# Fitting a helical minibinder to a DUF982 protein

The site on this DUF982 domain-containing protein from Rhizobiaceae posed a problem of mixed chemistry. Aromatic and aliphatic side chains lay among charged residues and exposed backbone groups, so a binder had to cover greasy surface without leaving polar atoms stranded. All structures and binding effects described here were inferred by computation, and none was measured.

Target sequence: MTDEQKTSPDSAEIRLSPDEAVVLFELLSRWSEENVAPTPDAACFESTAECAVLLGLLAGLQKQLVAPFREDYAAIVKAARRRLVPSWDYADLRG

Starting binder sequence: SEALREHARKMFRRTRKLIAFGQGIPNPSREQIQDQMAFLLALKEKVEDMIRQFEAAGDEEGKAEAEAFLREVEALIVAVAAQ

Computed backbone of the complex, before any changes:
Amino acid sequence: MTDEQKTSPDSAEIRLSPDEAVVLFELLSRWSEENVAPTPDAACFESTAECAVLLGLLAGLQKQLVAPFREDYAAIVKAARRRLVPSWDYADLRG
Amino acid sequence: SEALREHARKMFRRTRKLIAFGQGIPNPSREQIQDQMAFLLALKEKVEDMIRQFEAAGDEEGKAEAEAFLREVEALIVAVAAQ
């Protein structure tokens, strides 16, 4: 058992490329902003635990990433999106 | 420049919301407190770098705003350390 934590043998560690990390950071940041449409509303979630997990992930990304604090952040996001788009051709998660 | 100042303000606003969510945890575990501290220490370093960017650009307004935010972060570090 891992396990001074004893509680959770199924923890997960996920590695993101630099492009994936900055794209995910911007998405979650945008979704958590007030008065920014379109963002998920309460109907998109079955539990507030889902919101808590996403905000925890956003905080973890912000802790690790330097790009969000650079003056050229918008350009960094735009370039990262451009490099990733060719690998996914659907407008939403359903395909 | 004005664009950099606007970007900084957006980042500070977003960051204050994340801090508020973390601080809203009732009776945080030791691990949660340690995670809050790690976040704040990393944030401090990044804000210090933003201050250097404004200073290098001669942007006194941006520097002053980032320094005010740094003081907020430092106060939070002290408060979390006292838990």

The 83-residue binder met the target with the first two of its three helices. Each mutant carried one swap and was compared with the baseline, meaning the best design up to that point.

## R14A

Binder R14, on helix 1, formed salt bridges with target E26 and E33 and lay against S29. Cut back to alanine, the mutant was predicted to bind about as tightly, and the baseline stood. A14 kept no steady contact. Perhaps the salt bridges only just repaid the cost of desolvating and ordering the arginine.

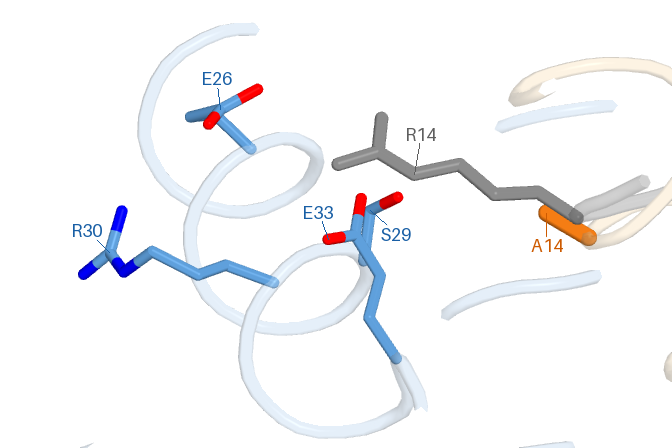
R14A near target E26, S29, R30 and E33, with the old side chain gray, the new one orange and target residues blue. Only one of the repeated predictions is pictured each time, with dashes for its possible hydrogen bonds; the text follows the consensus of the predictions, so the two can differ.

## F21L

Farther along helix 1, binder F21 rested on target L55. A swap to leucine left predicted binding essentially unchanged and was not kept. L21 reached the same partner, suggesting that this hydrophobic contact did not require a ring.

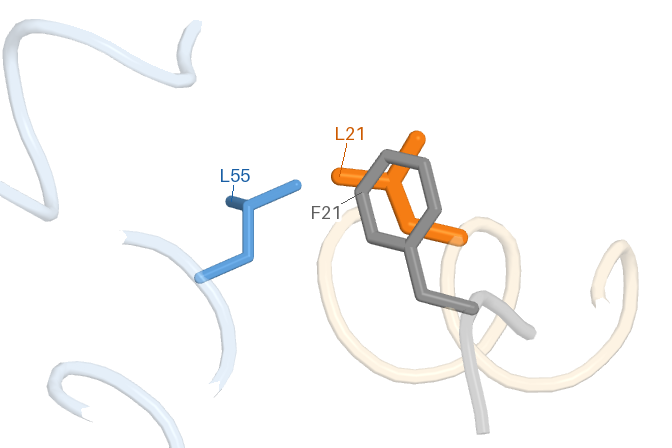
F21L beside target L55.

## D49L

Binder D49, on helix 2, had no steady contact with the target. With leucine there, the mutant was expected to be a far stronger binder and became the baseline. L49 only grazed target V66, F69 and R70, but binder Q53 gained packing against target R70 and E71, as did binder F39 against target K63. Removing a carboxylate from the edge of a nonpolar patch may have mattered more than leucine's own contacts.

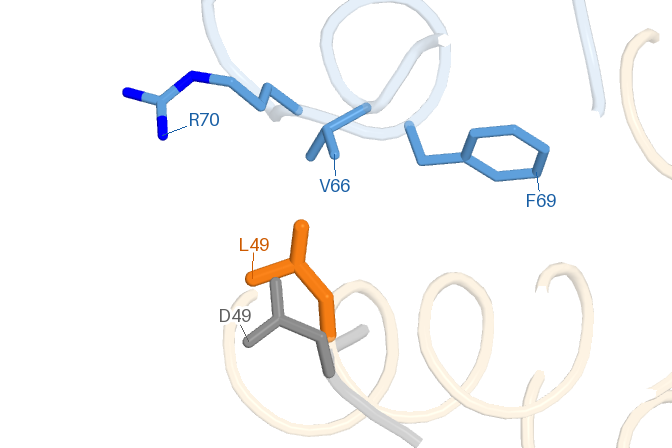
D49L with target V66, F69 and R70.

## A38E

Binder A38, on helix 2, just brushed target K63. Glutamate in its place made no appreciable difference to predicted binding, so alanine stayed. E38 did form a salt bridge with that lysine, but water probably competed well for both charges.

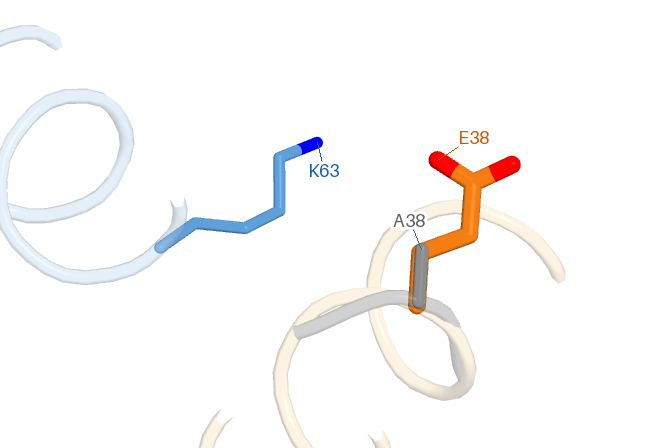
A38E beside target K63.

## T15S

On helix 1, binder T15 was hydrogen-bonded to target Q62. The serine mutant was predicted to bind more tightly, and the swap joined L49 in the baseline. S15 kept the hydrogen bond, while binder K10 lost its packing on target E33. These contacts did not explain the gain, though shedding a methyl group might have eased the local fit.

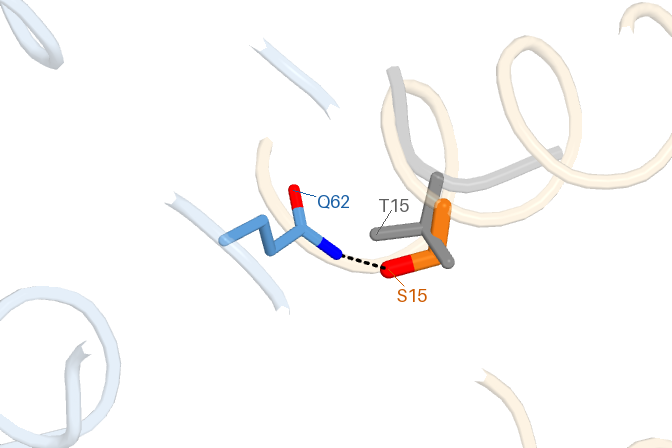
T15S beside target Q62.

## L49E

Binder L49, in light contact with target V66, F69 and R70, was changed to glutamate. This mutant was predicted to bind far more weakly, and leucine remained. E49 found no steady partner, and binder Q53 lost both its hydrogen bond to the target F69 backbone and its packing on R70. With aspartate also faring poorly, the likely cause was the cost of holding a negative charge beside nonpolar surface.

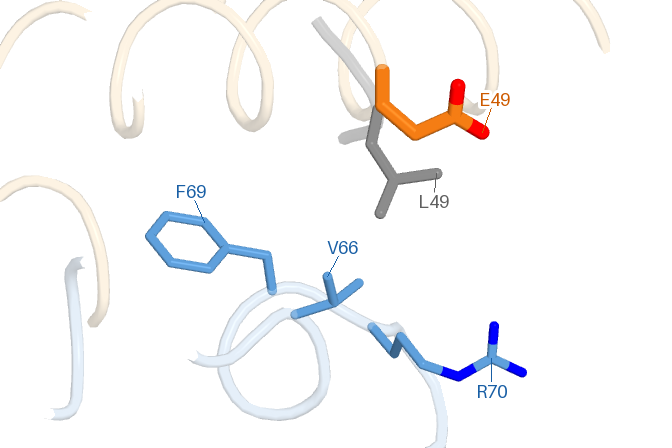
L49E with target V66, F69 and R70.

## L49W

Tryptophan then replaced the same leucine at the edge of target V66, F69 and R70. The result was expected to be a weaker binder and was set aside. W49 made fuller contact with target F69 and R70, yet binder Q53 again lost the same two interactions. The bulky ring may have disturbed how the helix sat against this stretch of the target.

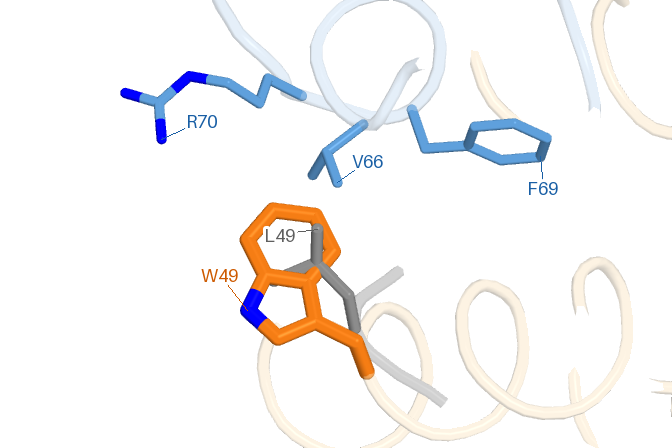
L49W with target V66, F69 and R70.

## R14A again

In the baseline carrying L49 and S15, binder R14 had a hydrogen bond to target S29, packing on S29 and L58, and a salt bridge with E33. Alanine once more left predicted affinity about level and was not adopted. A14 merely skimmed target Q62, while binder K10 regained contact with target E33. The arginine seemed dispensable in both backgrounds.

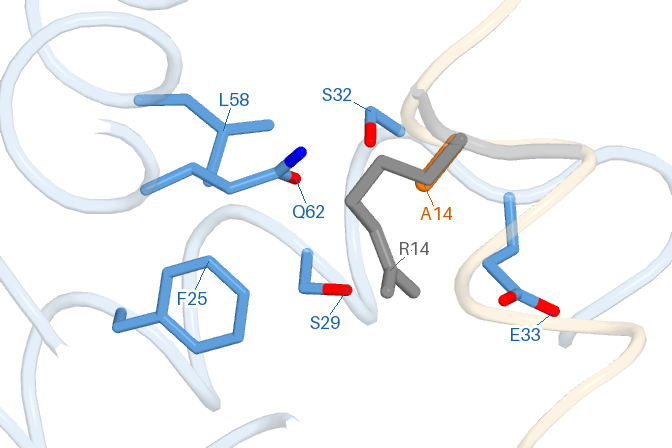
R14A among target F25, S29, S32, E33, L58 and Q62.

## G22Y

Binder G22, on helix 1, made no lasting contact with the target. Tyrosine there gave what was expected to be a stronger binder, and it was carried forward. Y22 lay against target A59, and neighboring binder F21 traded contact with target A52 for G56. The ring probably extended the covered surface, and replacing glycine may also have steadied the helix.

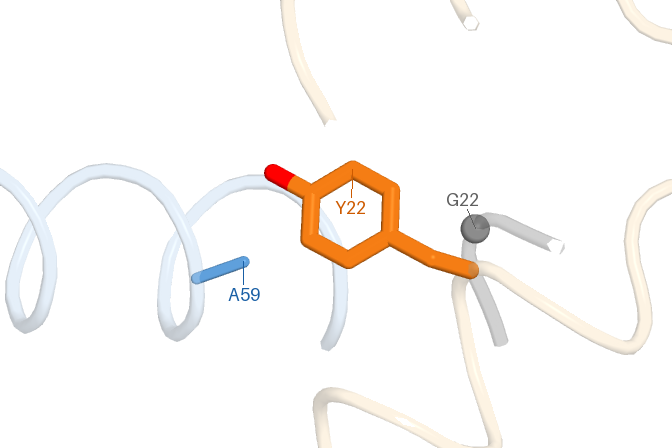
G22Y beside target A59.

## F39V

From helix 2, binder F39 spanned target A59, Q62 and K63. The valine mutant was predicted to bind more weakly, so phenylalanine was retained. V39 reached only K63, and binder L18 and F21 lost their contacts with target L58 and G56, respectively. Valine was presumably too short to fill the space, which loosened the packing nearby.

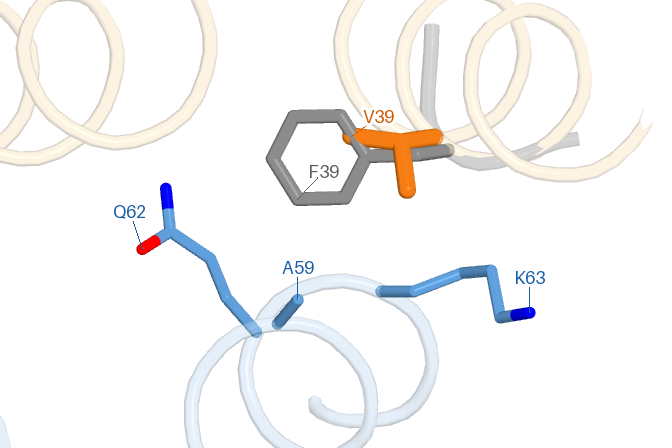
F39V with target A59, Q62 and K63.

## A82L

Binder A82 sat near the end of helix 3, away from the target. Predicted binding was much the same with leucine, and the baseline held. L82 had no target partner either, which likely explained the indifference.

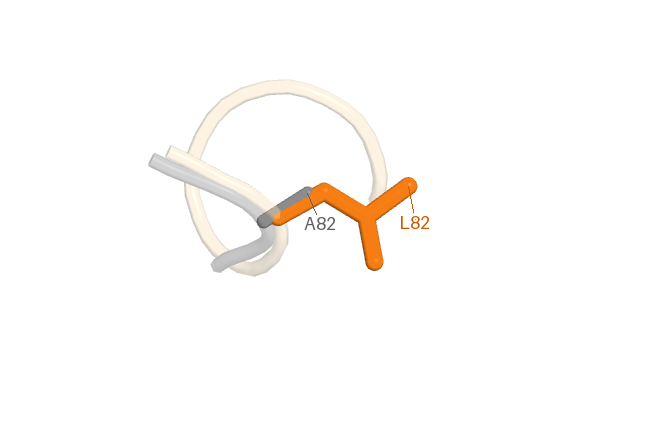
A82L, with no target residue close enough to be drawn.

## K17N

Binder K17, on helix 1, leaned on target S32 and hydrogen-bonded to its backbone. The asparagine mutant was expected to be neither a stronger nor a weaker binder and was not kept. N17 made only glancing contact with target S32 and E33, so the lysine's hydrogen bond apparently contributed little.

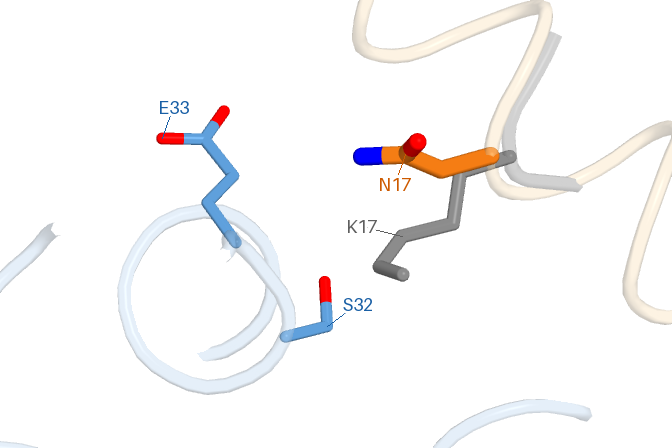
K17N near target S32 and E33.

## K46W

Binder K46, on helix 2, donated hydrogen bonds to the backbone of target Q62, K63 and L65 while lying against F69. With tryptophan instead, the design was predicted to bind more weakly, and lysine stayed. W46 packed against target L65, V66 and F69 and kept the bonds to Q62 and L65, but lost the one to K63. A flexible chain ending in an ammonium group probably suited these clustered carbonyls better than a rigid indole.

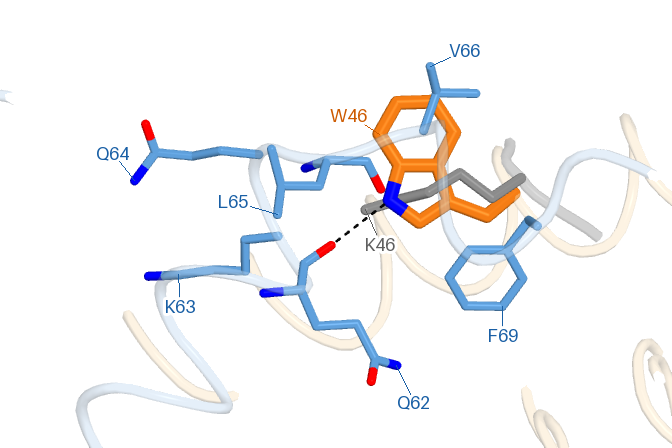
K46W among target Q62, K63, Q64, L65, V66 and F69.

## A38K

Binder A38, still at the fringe of target K63, was next swapped for lysine. Predicted affinity hardly moved, and the baseline was unchanged. K38 likewise only brushed that residue. Since neither charge mattered, this position probably faced mostly solvent.

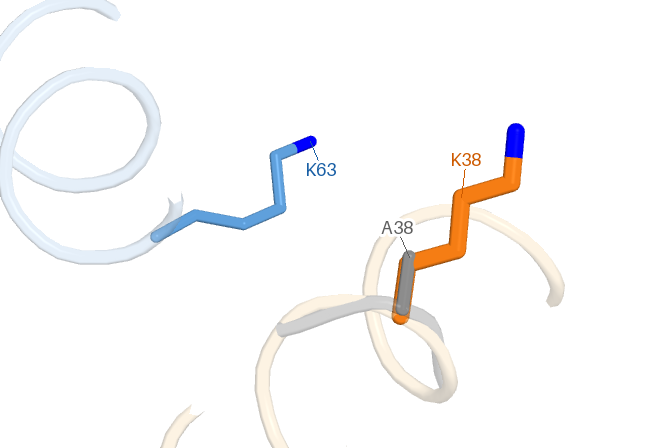
A38K beside target K63.

## M11Q

On helix 1, binder M11 nestled against target F25, P68 and F69. The glutamine mutant was expected to be a comparable binder, and methionine was left in place. Q11 kept the contacts with P68 and F69 but not F25, while binder F12 came into contact with target F69. Glutamine's similar length, with help from that neighbor, may have preserved enough packing.

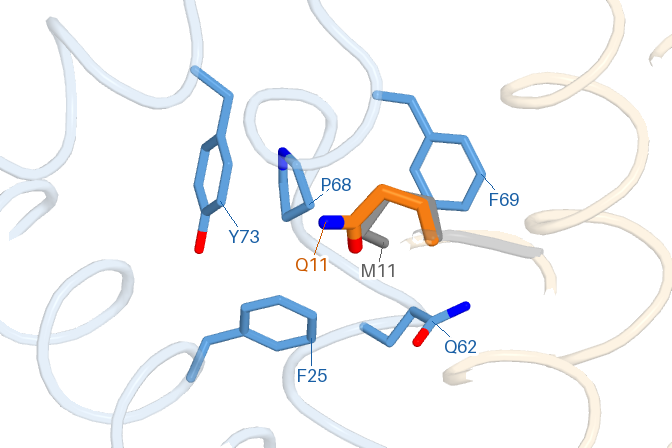
M11Q among target F25, Q62, P68, F69 and Y73.

## G24S

Binder G24, late in helix 1, had no steady target partner. With serine, the mutant was predicted to bind about as tightly as the baseline and did not replace it. S24 also stayed clear of the target, presumably too distant for its hydroxyl to matter.

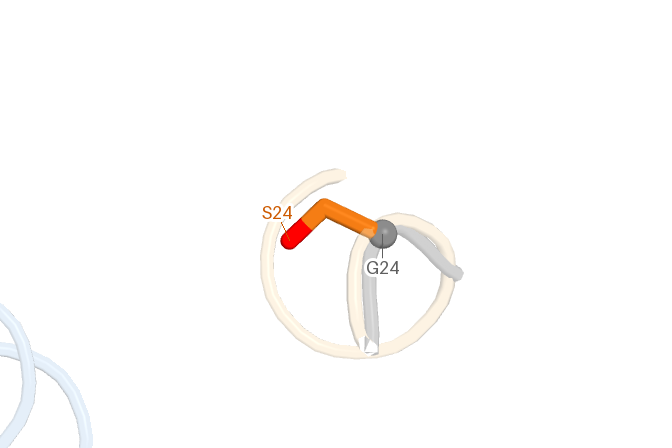
G24S, with no target residue near enough to be shown.

## The design with T15S, G22Y and D49L

The best design overall carried these three swaps. It was predicted to bind far more tightly than the start, and its interface was modelled with confidence.

Final binder sequence: SEALREHARKMFRRSRKLIAFYQGIPNPSREQIQDQMAFLLALKEKVELMIRQFEAAGDEEGKAEAEAFLREVEALIVAVAAQ

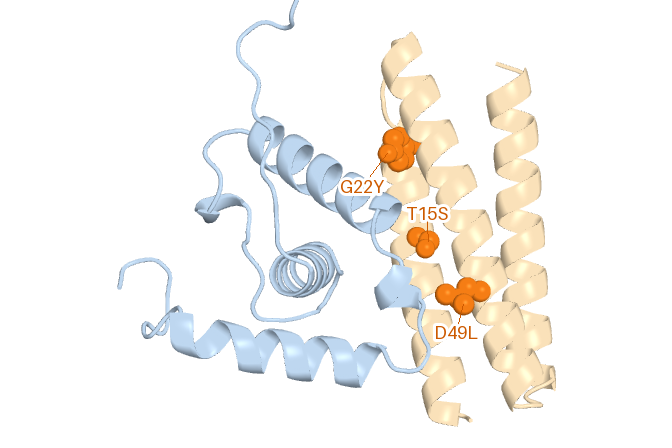
The final complex, with the target pale blue, the binder pale orange and side chains that differ from the start shown as orange spheres.

## What the predictions favored

Along the target helix running from L55 to K63, the predictions favored broad packing: phenylalanine over valine at binder position 39, tyrosine over glycine at 22, and either phenylalanine or leucine at 21. At binder position 15, serine was preferred to threonine as the partner for target Q62.

Around target F69, they favored lysine at binder position 46 to meet the backbone carbonyls, and a medium-sized nonpolar residue such as leucine at 49. Binder L43, M50 and Q53 also lined this region, though they were never varied.

The choices to avoid were an acid at binder position 49 above all, tryptophan at 46 or 49, and a short side chain at 39. Binder positions 11, 17, 24 and 82 tolerated the swaps tried, and salt bridges from 14 or 38 brought no evident advantage. On the whole, the predictions favored well-sized packing groups and satisfied backbone carbonyls over extra charge pairs.